Interviewer: The target is an LGFP repeat-containing protein from Mycobacteriaceae.

Target sequence: MAPSSTGAAPTSTQIAGKNGTEYTVEGPILAKWETLNDEQKKDLGAPYDNQKNTLDNSGVYQQYDGGVLIYRNGGPVYLVWGKIRDAWNDNQASQGKLGYPTADEMKEPDGSYKSTFEHGTITWKEGDEKATVTAS

Starting nanobody, numbered sequentially: QVQLQESGGGLVQAGGSLRLSCAASGSTSKIYIMGWYRQAPGKEREFVAGISSLGLPLYADSVKGRFTISRDNDTVYLQMNSLKPEDTAVYYCAASKDVFDLSLSEADYWGQGTQVTVSS

A model of the two together, with the target as the first chain:
Amino acid sequence: MAPSSTGAAPTSTQIAGKNGTEYTVEGPILAKWETLNDEQKKDLGAPYDNQKNTLDNSGVYQQYDGGVLIYRNGGPVYLVWGKIRDAWNDNQASQGKLGYPTADEMKEPDGSYKSTFEHGTITWKEGDEKATVTAS
Amino acid sequence: QVQLQESGGGLVQAGGSLRLSCAASGSTSKIYIMGWYRQAPGKEREFVAGISSLGLPLYADSVKGRFTISRDNDTVYLQMNSLKPEDTAVYYCAASKDVFDLSLSEADYWGQGTQVTVSS
Repeated sequence: MAPSSTGAAPTSTQIAGKNGTEYTVEGPILAKWETLNDEQKKDLGAPYDNQKNTLDNSGVYQQYDGGVLIYRNGGPVYLVWGKIRDAWNDNQASQGKLGYPTADEMKEPDGSYKSTFEHGTITWKEGDEKATVTAS
Repeated sequence: QVQLQESGGGLVQAGGSLRLSCAASGSTSKIYIMGWYRQAPGKEREFVAGISSLGLPLYADSVKGRFTISRDNDTVYLQMNSLKPEDTAVYYCAASKDVFDLSLSEADYWGQGTQVTVSS
């Protein structure tokens, strides 16, 4: 039996977007996407573009109907979605004052949701129209 | 579901100035980038300038120092100074729901265009 090829580069796959166009999901973003459970994949929805570098080439992202998978080069891929994504986008996402996410969204003891970023946090309580940004 | 309406085009002599405006209407809450492309006769549409909701601009090299993009909510402006005959084109407003797409390479919405003609 031949030795297995371990530590291989990330694979790629084609995932159809809402319009029927197939988009490539690949590399670290594919690896992260595969860790999502069925409910998370349903909430994230389909990609609507291929992955892209940020303009300053500091990171890589891929846009989905319900969120974004993004990483700073050299770092882990994180998911930003829902109302927290809206607030982050309002602050120019990774290119703004908050920077890149540093963890996936977590549920807090009080039932709210929190995402941490390089320079702040965003929290959202279910039912609120908008999330709250706390810059640091 | 988003409509873009340009205005301000016209005829001007070389060295002159024009100011373009573009108003977005409809479901505009997720429009993060607005800006301008242009297309001269027989040429490909090319990027001119883009601006984020926070006012961060990006310019094509060919217009840096002569054009200024600005934005007030869902209205974007392009101040064009020191105009040259090679600036003659139809100018198209563009908008993107992708906060990262400052160059509007994957713009979601386009206006109908406004003609700018720079005579020598």

Designer: All structures and outcomes here are computed rather than measured, with each effect resting on how a structure prediction model rates the interface.

Interviewer: What does Leu56Tyr do in the binder's CDR2?

Designer: It is predicted to be strongly deleterious. Leu56 rests against the target's Gln92, and with tyrosine there the model cannot place the binder reliably. The larger, stiffer ring may not fit, though that is only an inference. The starting design remains the current lead.

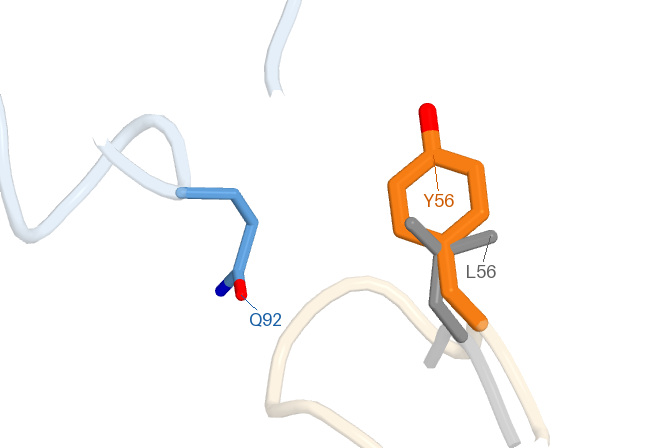
Leu56Tyr beside target Gln92, with the old side chain in gray, the new one in orange and target residues in blue. Dashes in these pictures mark polar contacts in a single prediction; the discussion ignores those that don't recur across predictions.

Interviewer: And Leu56Tyr together with Glu106Arg in CDR3?

Designer: This mutant also ranks far lower. Glu106 lies against the target's Lys52 and near the like-charged Asp49, so arginine could trade one repulsion for another. But no dependable complex emerges, and since Leu56Tyr does that alone, we learn little about the arginine.

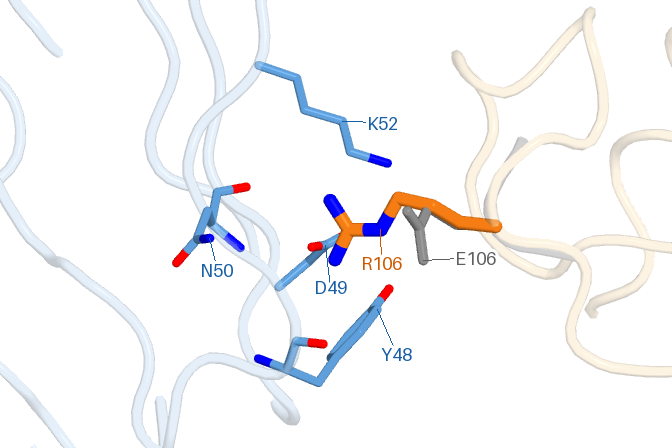
Glu106Arg, overlaid on the earlier pose, near target Tyr48, Asp49, Asn50 and Lys52.

Interviewer: How about Tyr32Lys in CDR1 with Ser103Glu in CDR3?

Designer: That is expected to be a much weaker binder. Tyr32 leans on the target's Asn89, which the lysine only grazes. Glu103 forms a salt bridge with target Lys52, but the binder shifts. Despite new contacts elsewhere, it loses the salt bridge from its Lys30 to Asp86, the hydrogen bond from its Ser52 to Gln92 and the packing of its Leu54 against Asn91. Those losses may outweigh the gains.

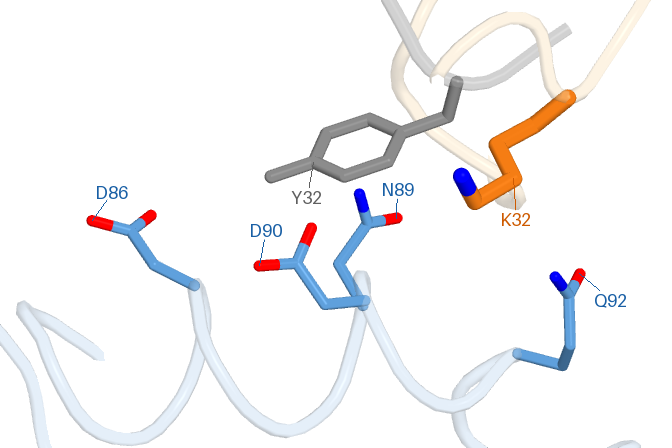
Tyr32Lys with target Asp86, Asn89, Asp90 and Gln92.

Interviewer: What about Phe100Leu and Ser103Asp, both in CDR3?

Designer: The pair is predicted to be beneficial and becomes the current lead. Phe100 contacts the target's Thr54, Tyr61, Ile70 and Ala93. The smaller leucine keeps Tyr61 and Ala93 and picks up Gln95. Asp103 only brushes target Lys52 and Leu55, but the binder's Asp101 gains a salt bridge and its Ser105 a hydrogen bond, both with Lys52. The loop may settle better around that lysine, though neither mutation can take the credit alone.

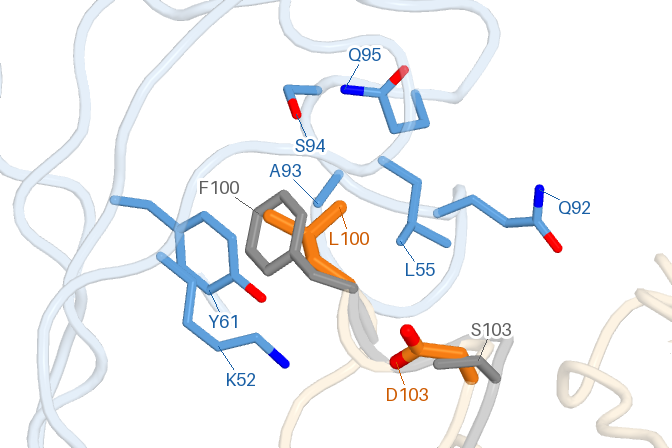
Phe100Leu and Ser103Asp with target Lys52, Leu55, Tyr61, Ala93 and Gln95.

Interviewer: On that new lead, what happens with Val99Gln and Leu100Lys?

Designer: The mutant ranks far lower. Val99 nestles against the target's Asn89 and Gln92, next to Leu100 on its Tyr61 and Ala93 patch. With both replaced, the model finds no convincing arrangement. Polar and charged groups are costly to shield from water, which plausibly makes them poor substitutes here.

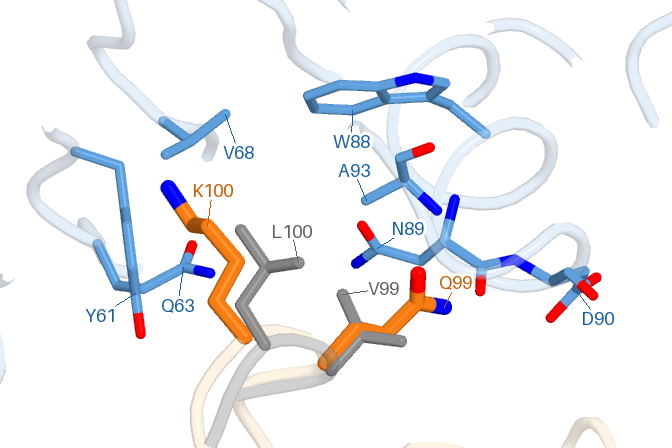
Val99Gln and Leu100Lys, overlaid on the earlier pose, near target Tyr61, Trp88, Asn89 and Ala93.

Interviewer: And Asp98Ile with Ser105Tyr, also in CDR3?

Designer: Together they are predicted to be highly deleterious. Asp98 hydrogen-bonds to the target's Tyr61 and Gln63, and Ser105 to its Lys52. Isoleucine's side chain cannot make such bonds, and tyrosine puts its hydroxyl much farther out than serine does. The binder's placement becomes uncertain, and either change could be responsible.

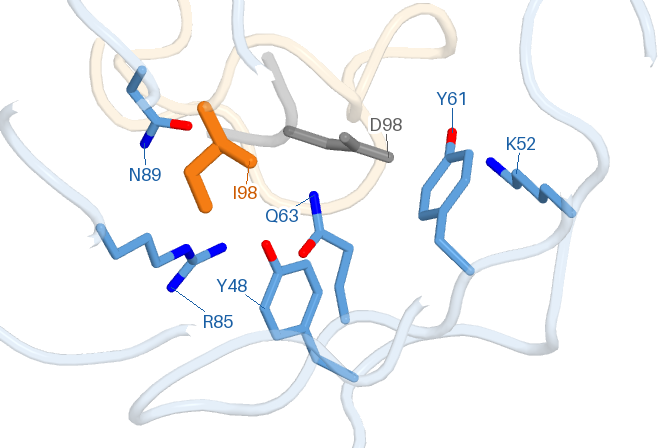
Asp98Ile with target Tyr48, Tyr61, Gln63 and Arg85.

Interviewer: What does Ser53Thr do in CDR2?

Designer: It is predicted to be neutral. Neither residue makes a persistent contact with the target in this pose, so the extra methyl group seems to have little to affect. The current lead keeps its serine.

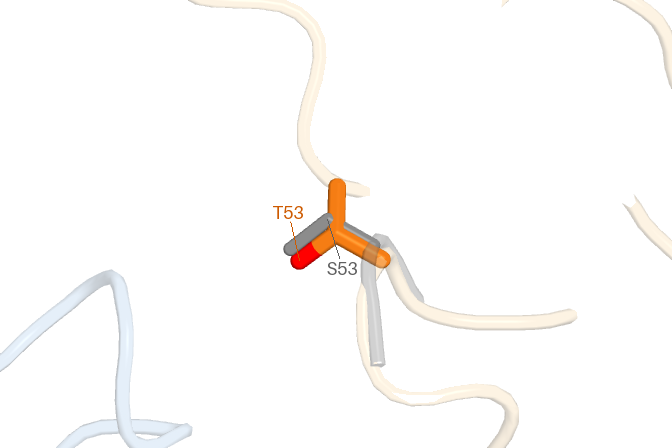
Ser53Thr, with no target residue near enough to be drawn.

Interviewer: Suppose Tyr32Lys is paired with Lys97Met in CDR3?

Designer: We expect a weaker binder. Lys97 lies against the target's Tyr48, whereas Met97 makes a backbone hydrogen bond to Asn89, and Lys32 again only skims the surface. The binder moves, gaining a salt bridge from its Asp98 to Arg85 but losing the same Lys30, Ser52 and Leu54 contacts as the earlier Tyr32Lys mutant. That repetition points toward the loss of Tyr32, without isolating it.

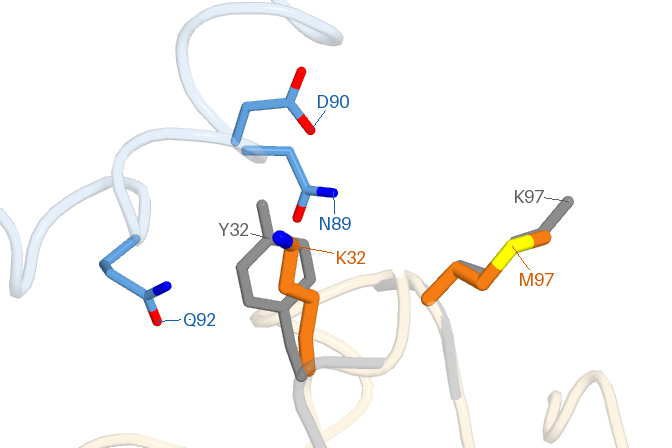
Tyr32Lys and Lys97Met, with the old binder overlaid on the new pose, near target Asn89, Asp90 and Gln92.

Interviewer: What about Ser52Thr in CDR2 plus Leu100Thr?

Designer: That ranks far below the current lead, with no trustworthy complex to inspect. The binder's Ser52 hydrogen-bonds to target Gln92, and an added methyl might disturb that geometry. At position 100, threonine offers less nonpolar surface to the target's Tyr61 and Ala93. The two effects cannot be separated.

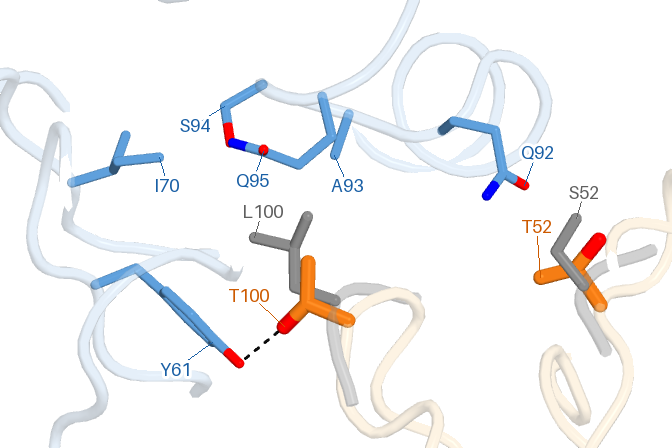
Ser52Thr and Leu100Thr with target Tyr61, Gln92, Ala93 and Gln95.

Interviewer: And Leu58Ala alone, in CDR2?

Designer: It is predicted to be strongly deleterious. Leu58 makes only glancing contact with the target's Leu55, and alanine makes no lasting one. Elsewhere, the binder's Leu102 gains packing against Leu55 while its Leu100 loses Gln95. Such small changes do not explain so large a drop.

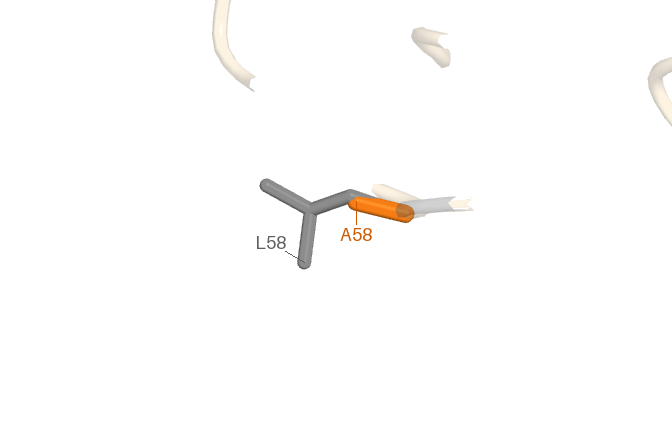
Leu58Ala, with the old binder overlaid on the new pose and no target residue within drawing range.

Interviewer: How does Asp101Thr fare in CDR3?

Designer: This is expected to be a far weaker binder. Asp101 forms a salt bridge with the target's Lys52, which uncharged threonine cannot replace, and the model no longer settles on a binding position. The aspartate evidently matters to the prediction, perhaps through that charge pair, perhaps also by shaping the loop.

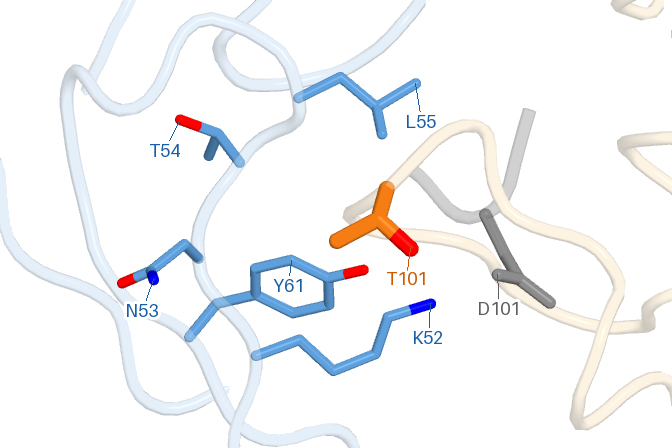
Asp101Thr, overlaid on the earlier pose, near target Lys52, Asn53, Thr54, Leu55 and Tyr61.

Interviewer: What comes of Leu54Ser in CDR2 with Leu100Tyr?

Designer: The mutant ranks much lower. Leu54 sits against the target's Asn91 and Gln92, and the short serine hardly reaches the surface. Tyr100 keeps leucine's partners, adds Thr54 and hydrogen-bonds to Ser94. However, the binder's Asp101 and Ser105 both lose their bonds to target Lys52. They also lack those bonds with Phe100, so a ring here may hold the loop differently, although Leu54Ser could equally cause the drop.

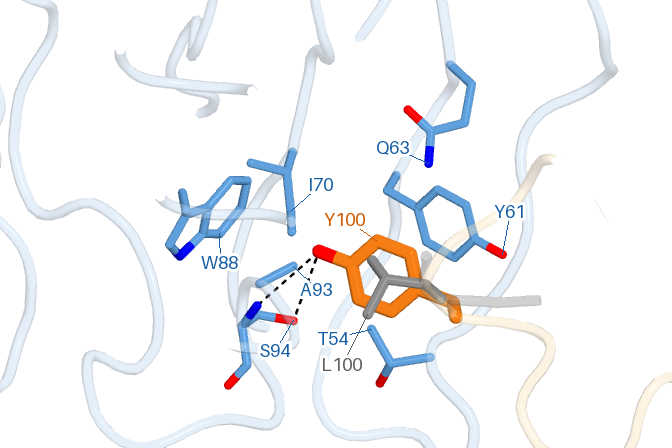
Leu100Tyr with target Thr54, Tyr61, Ala93 and Ser94.

Interviewer: And Leu102Tyr with Ser105Ile, both in CDR3?

Designer: These are predicted to be beneficial, and both pass into the current lead. Leu102 just brushes the target's Leu55, while tyrosine spreads across Thr54, Leu55 and Tyr61. Ile105 gives up serine's hydrogen bond to Lys52 and lies against Tyr48 and Asp49 instead. The pose shifts: the binder's Lys30 swaps its salt bridge from Asp86 to Asp90, its Tyr32 leaves Asn89, and its Ser52 loses the bond to Gln92. Broader packing by CDR3 probably compensates, though each mutation's share is unknown.

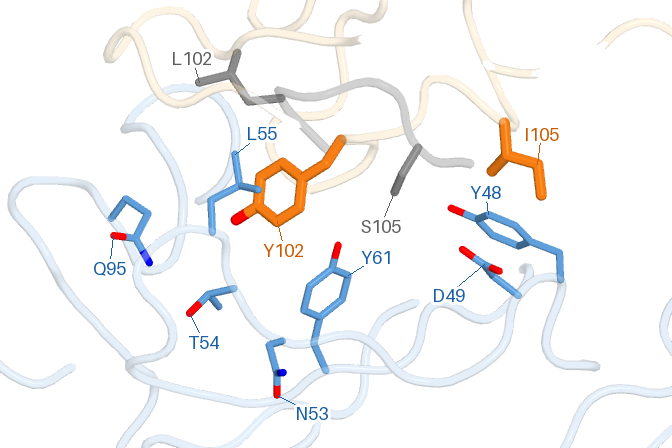
Leu102Tyr and Ser105Ile with target Tyr48, Asp49, Thr54, Leu55 and Tyr61.

Interviewer: From there, what about Pro57Leu in CDR2 and Asp98Glu?

Designer: That combination ranks far lower and yields no reliable pose. Asp98 now hydrogen-bonds to the target's Gln63 and forms a salt bridge with Arg85. Glutamate keeps the charge but may be too long for that arrangement. Pro57 has only slight contact with target Leu55, yet replacing a proline can loosen the backbone, so it is also a suspect.

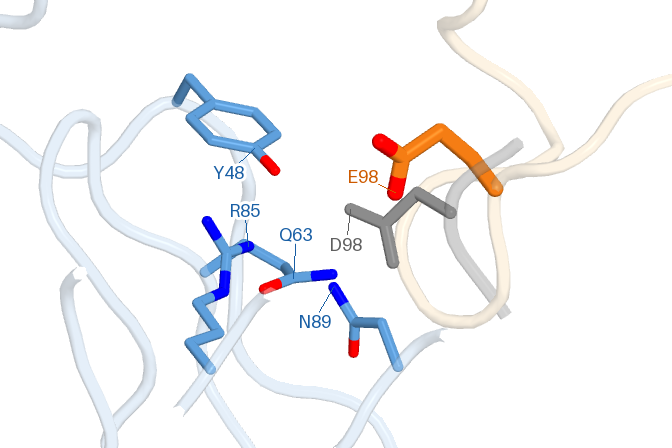
Asp98Glu with target Tyr48, Gln63, Arg85 and Asn89.

Interviewer: What does Glu106Arg do by itself on the current lead?

Designer: It is expected to give a stronger binder, and it is carried forward. In this pose Glu106 rests against the target's Tyr48. Arginine keeps that contact and adds a salt bridge to Asp65, which likely explains the gain. Its earlier appearance came with Leu56Tyr and a different background, a reminder that a poorly ranked pair can contain a useful mutation.

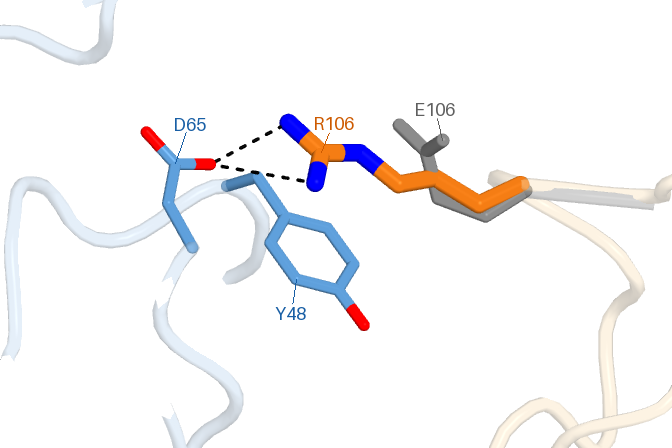
Glu106Arg with target Tyr48 and Asp65.

Interviewer: And Leu100Ile?

Designer: It is predicted to be severely deleterious. Leu100 now fits against the target's Tyr61, Trp88 and Ala93, with a backbone hydrogen bond to Tyr61. Isoleucine keeps the Tyr61 interactions but trades Trp88 and Ala93 for Gln63. The two side chains are isomers of similar hydrophobicity, so shape is the likely cause: isoleucine branches closer to the backbone.

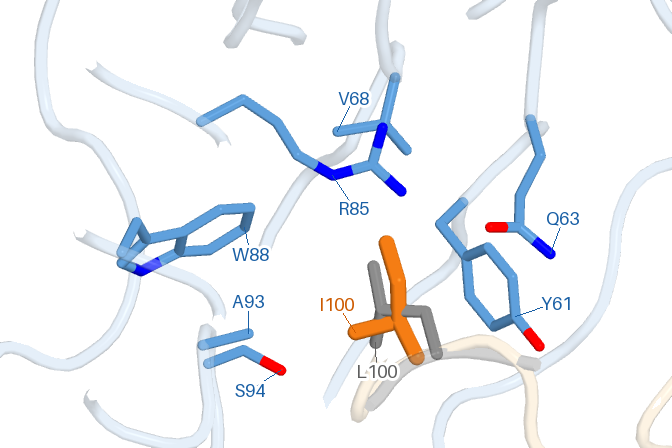
Leu100Ile with target Tyr61, Gln63, Trp88 and Ala93.

Interviewer: What about Arg106Leu?

Designer: It ranks lower, so arginine stays. Leucine still contacts the target's Tyr48 but cannot form the salt bridge to Asp65. Glutamate, leucine and arginine all reach Tyr48, which suggests that arginine's advantage lies in its positive charge.

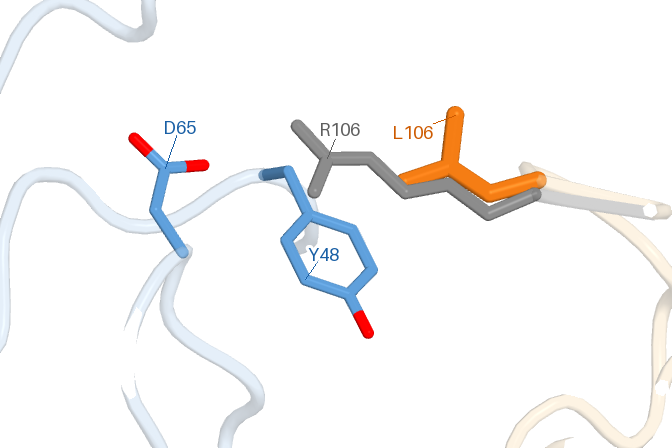
Arg106Leu with target Tyr48 and Asp65.

Interviewer: Which design is best overall?

Designer: The one carrying Phe100Leu, Leu102Tyr, Ser103Asp, Ser105Ile and Glu106Arg, all in CDR3. It ranks far above the starting design, and its interface is predicted with confidence.

Its sequence is: QVQLQESGGGLVQAGGSLRLSCAASGSTSKIYIMGWYRQAPGKEREFVAGISSLGLPLYADSVKGRFTISRDNDTVYLQMNSLKPEDTAVYYCAASKDVLDYDLIRADYWGQGTQVTVSS

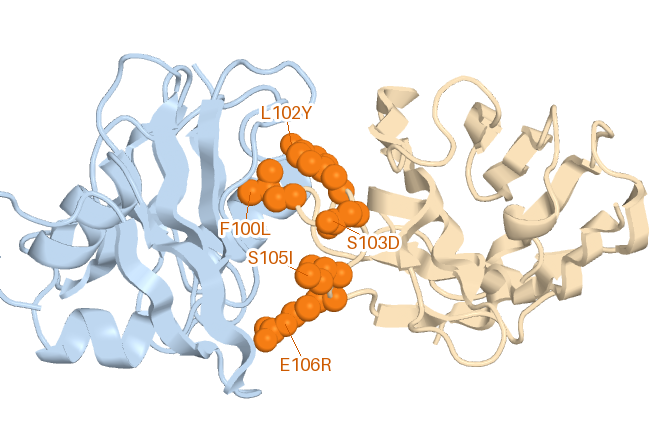
The whole final complex, with the target in pale blue, the binder in pale orange and side chains that differ from the start as orange spheres.

Interviewer: So what does this target want from a binder?

Designer: The predictions favor an interface carried mainly by CDR3, with closely fitted packing at its center. Leucine at 100 suits the target's Tyr61, Trp88 and Ala93, beside Val99 against Asn89, Gln92 and Ala93. An aromatic ring at 102 covers Thr54, Leu55 and Tyr61, and isoleucine at 105 lies along Tyr48 and Asp49, though those two are only assessed together.

Around that center, they favor complementary charges: the binder's Asp98 with Arg85, Asp103 with Lys52, Arg106 with Asp65 and Lys30 with Asp90. The other loops add support, with the binder's Tyr32, Ser53 and Leu54 around target Asp90 and Gln92, and its Leu56 and Leu58 against Leu55.

The clearest things to avoid, each from a single mutation, are tyrosine at 56, alanine at 58, isoleucine at 100, threonine at 101 and giving up arginine at 106. Lysine at 32, polar side chains at 99 or 100 and replacements for Asp98 also rank lower, but only in pairs, so those warnings are less certain.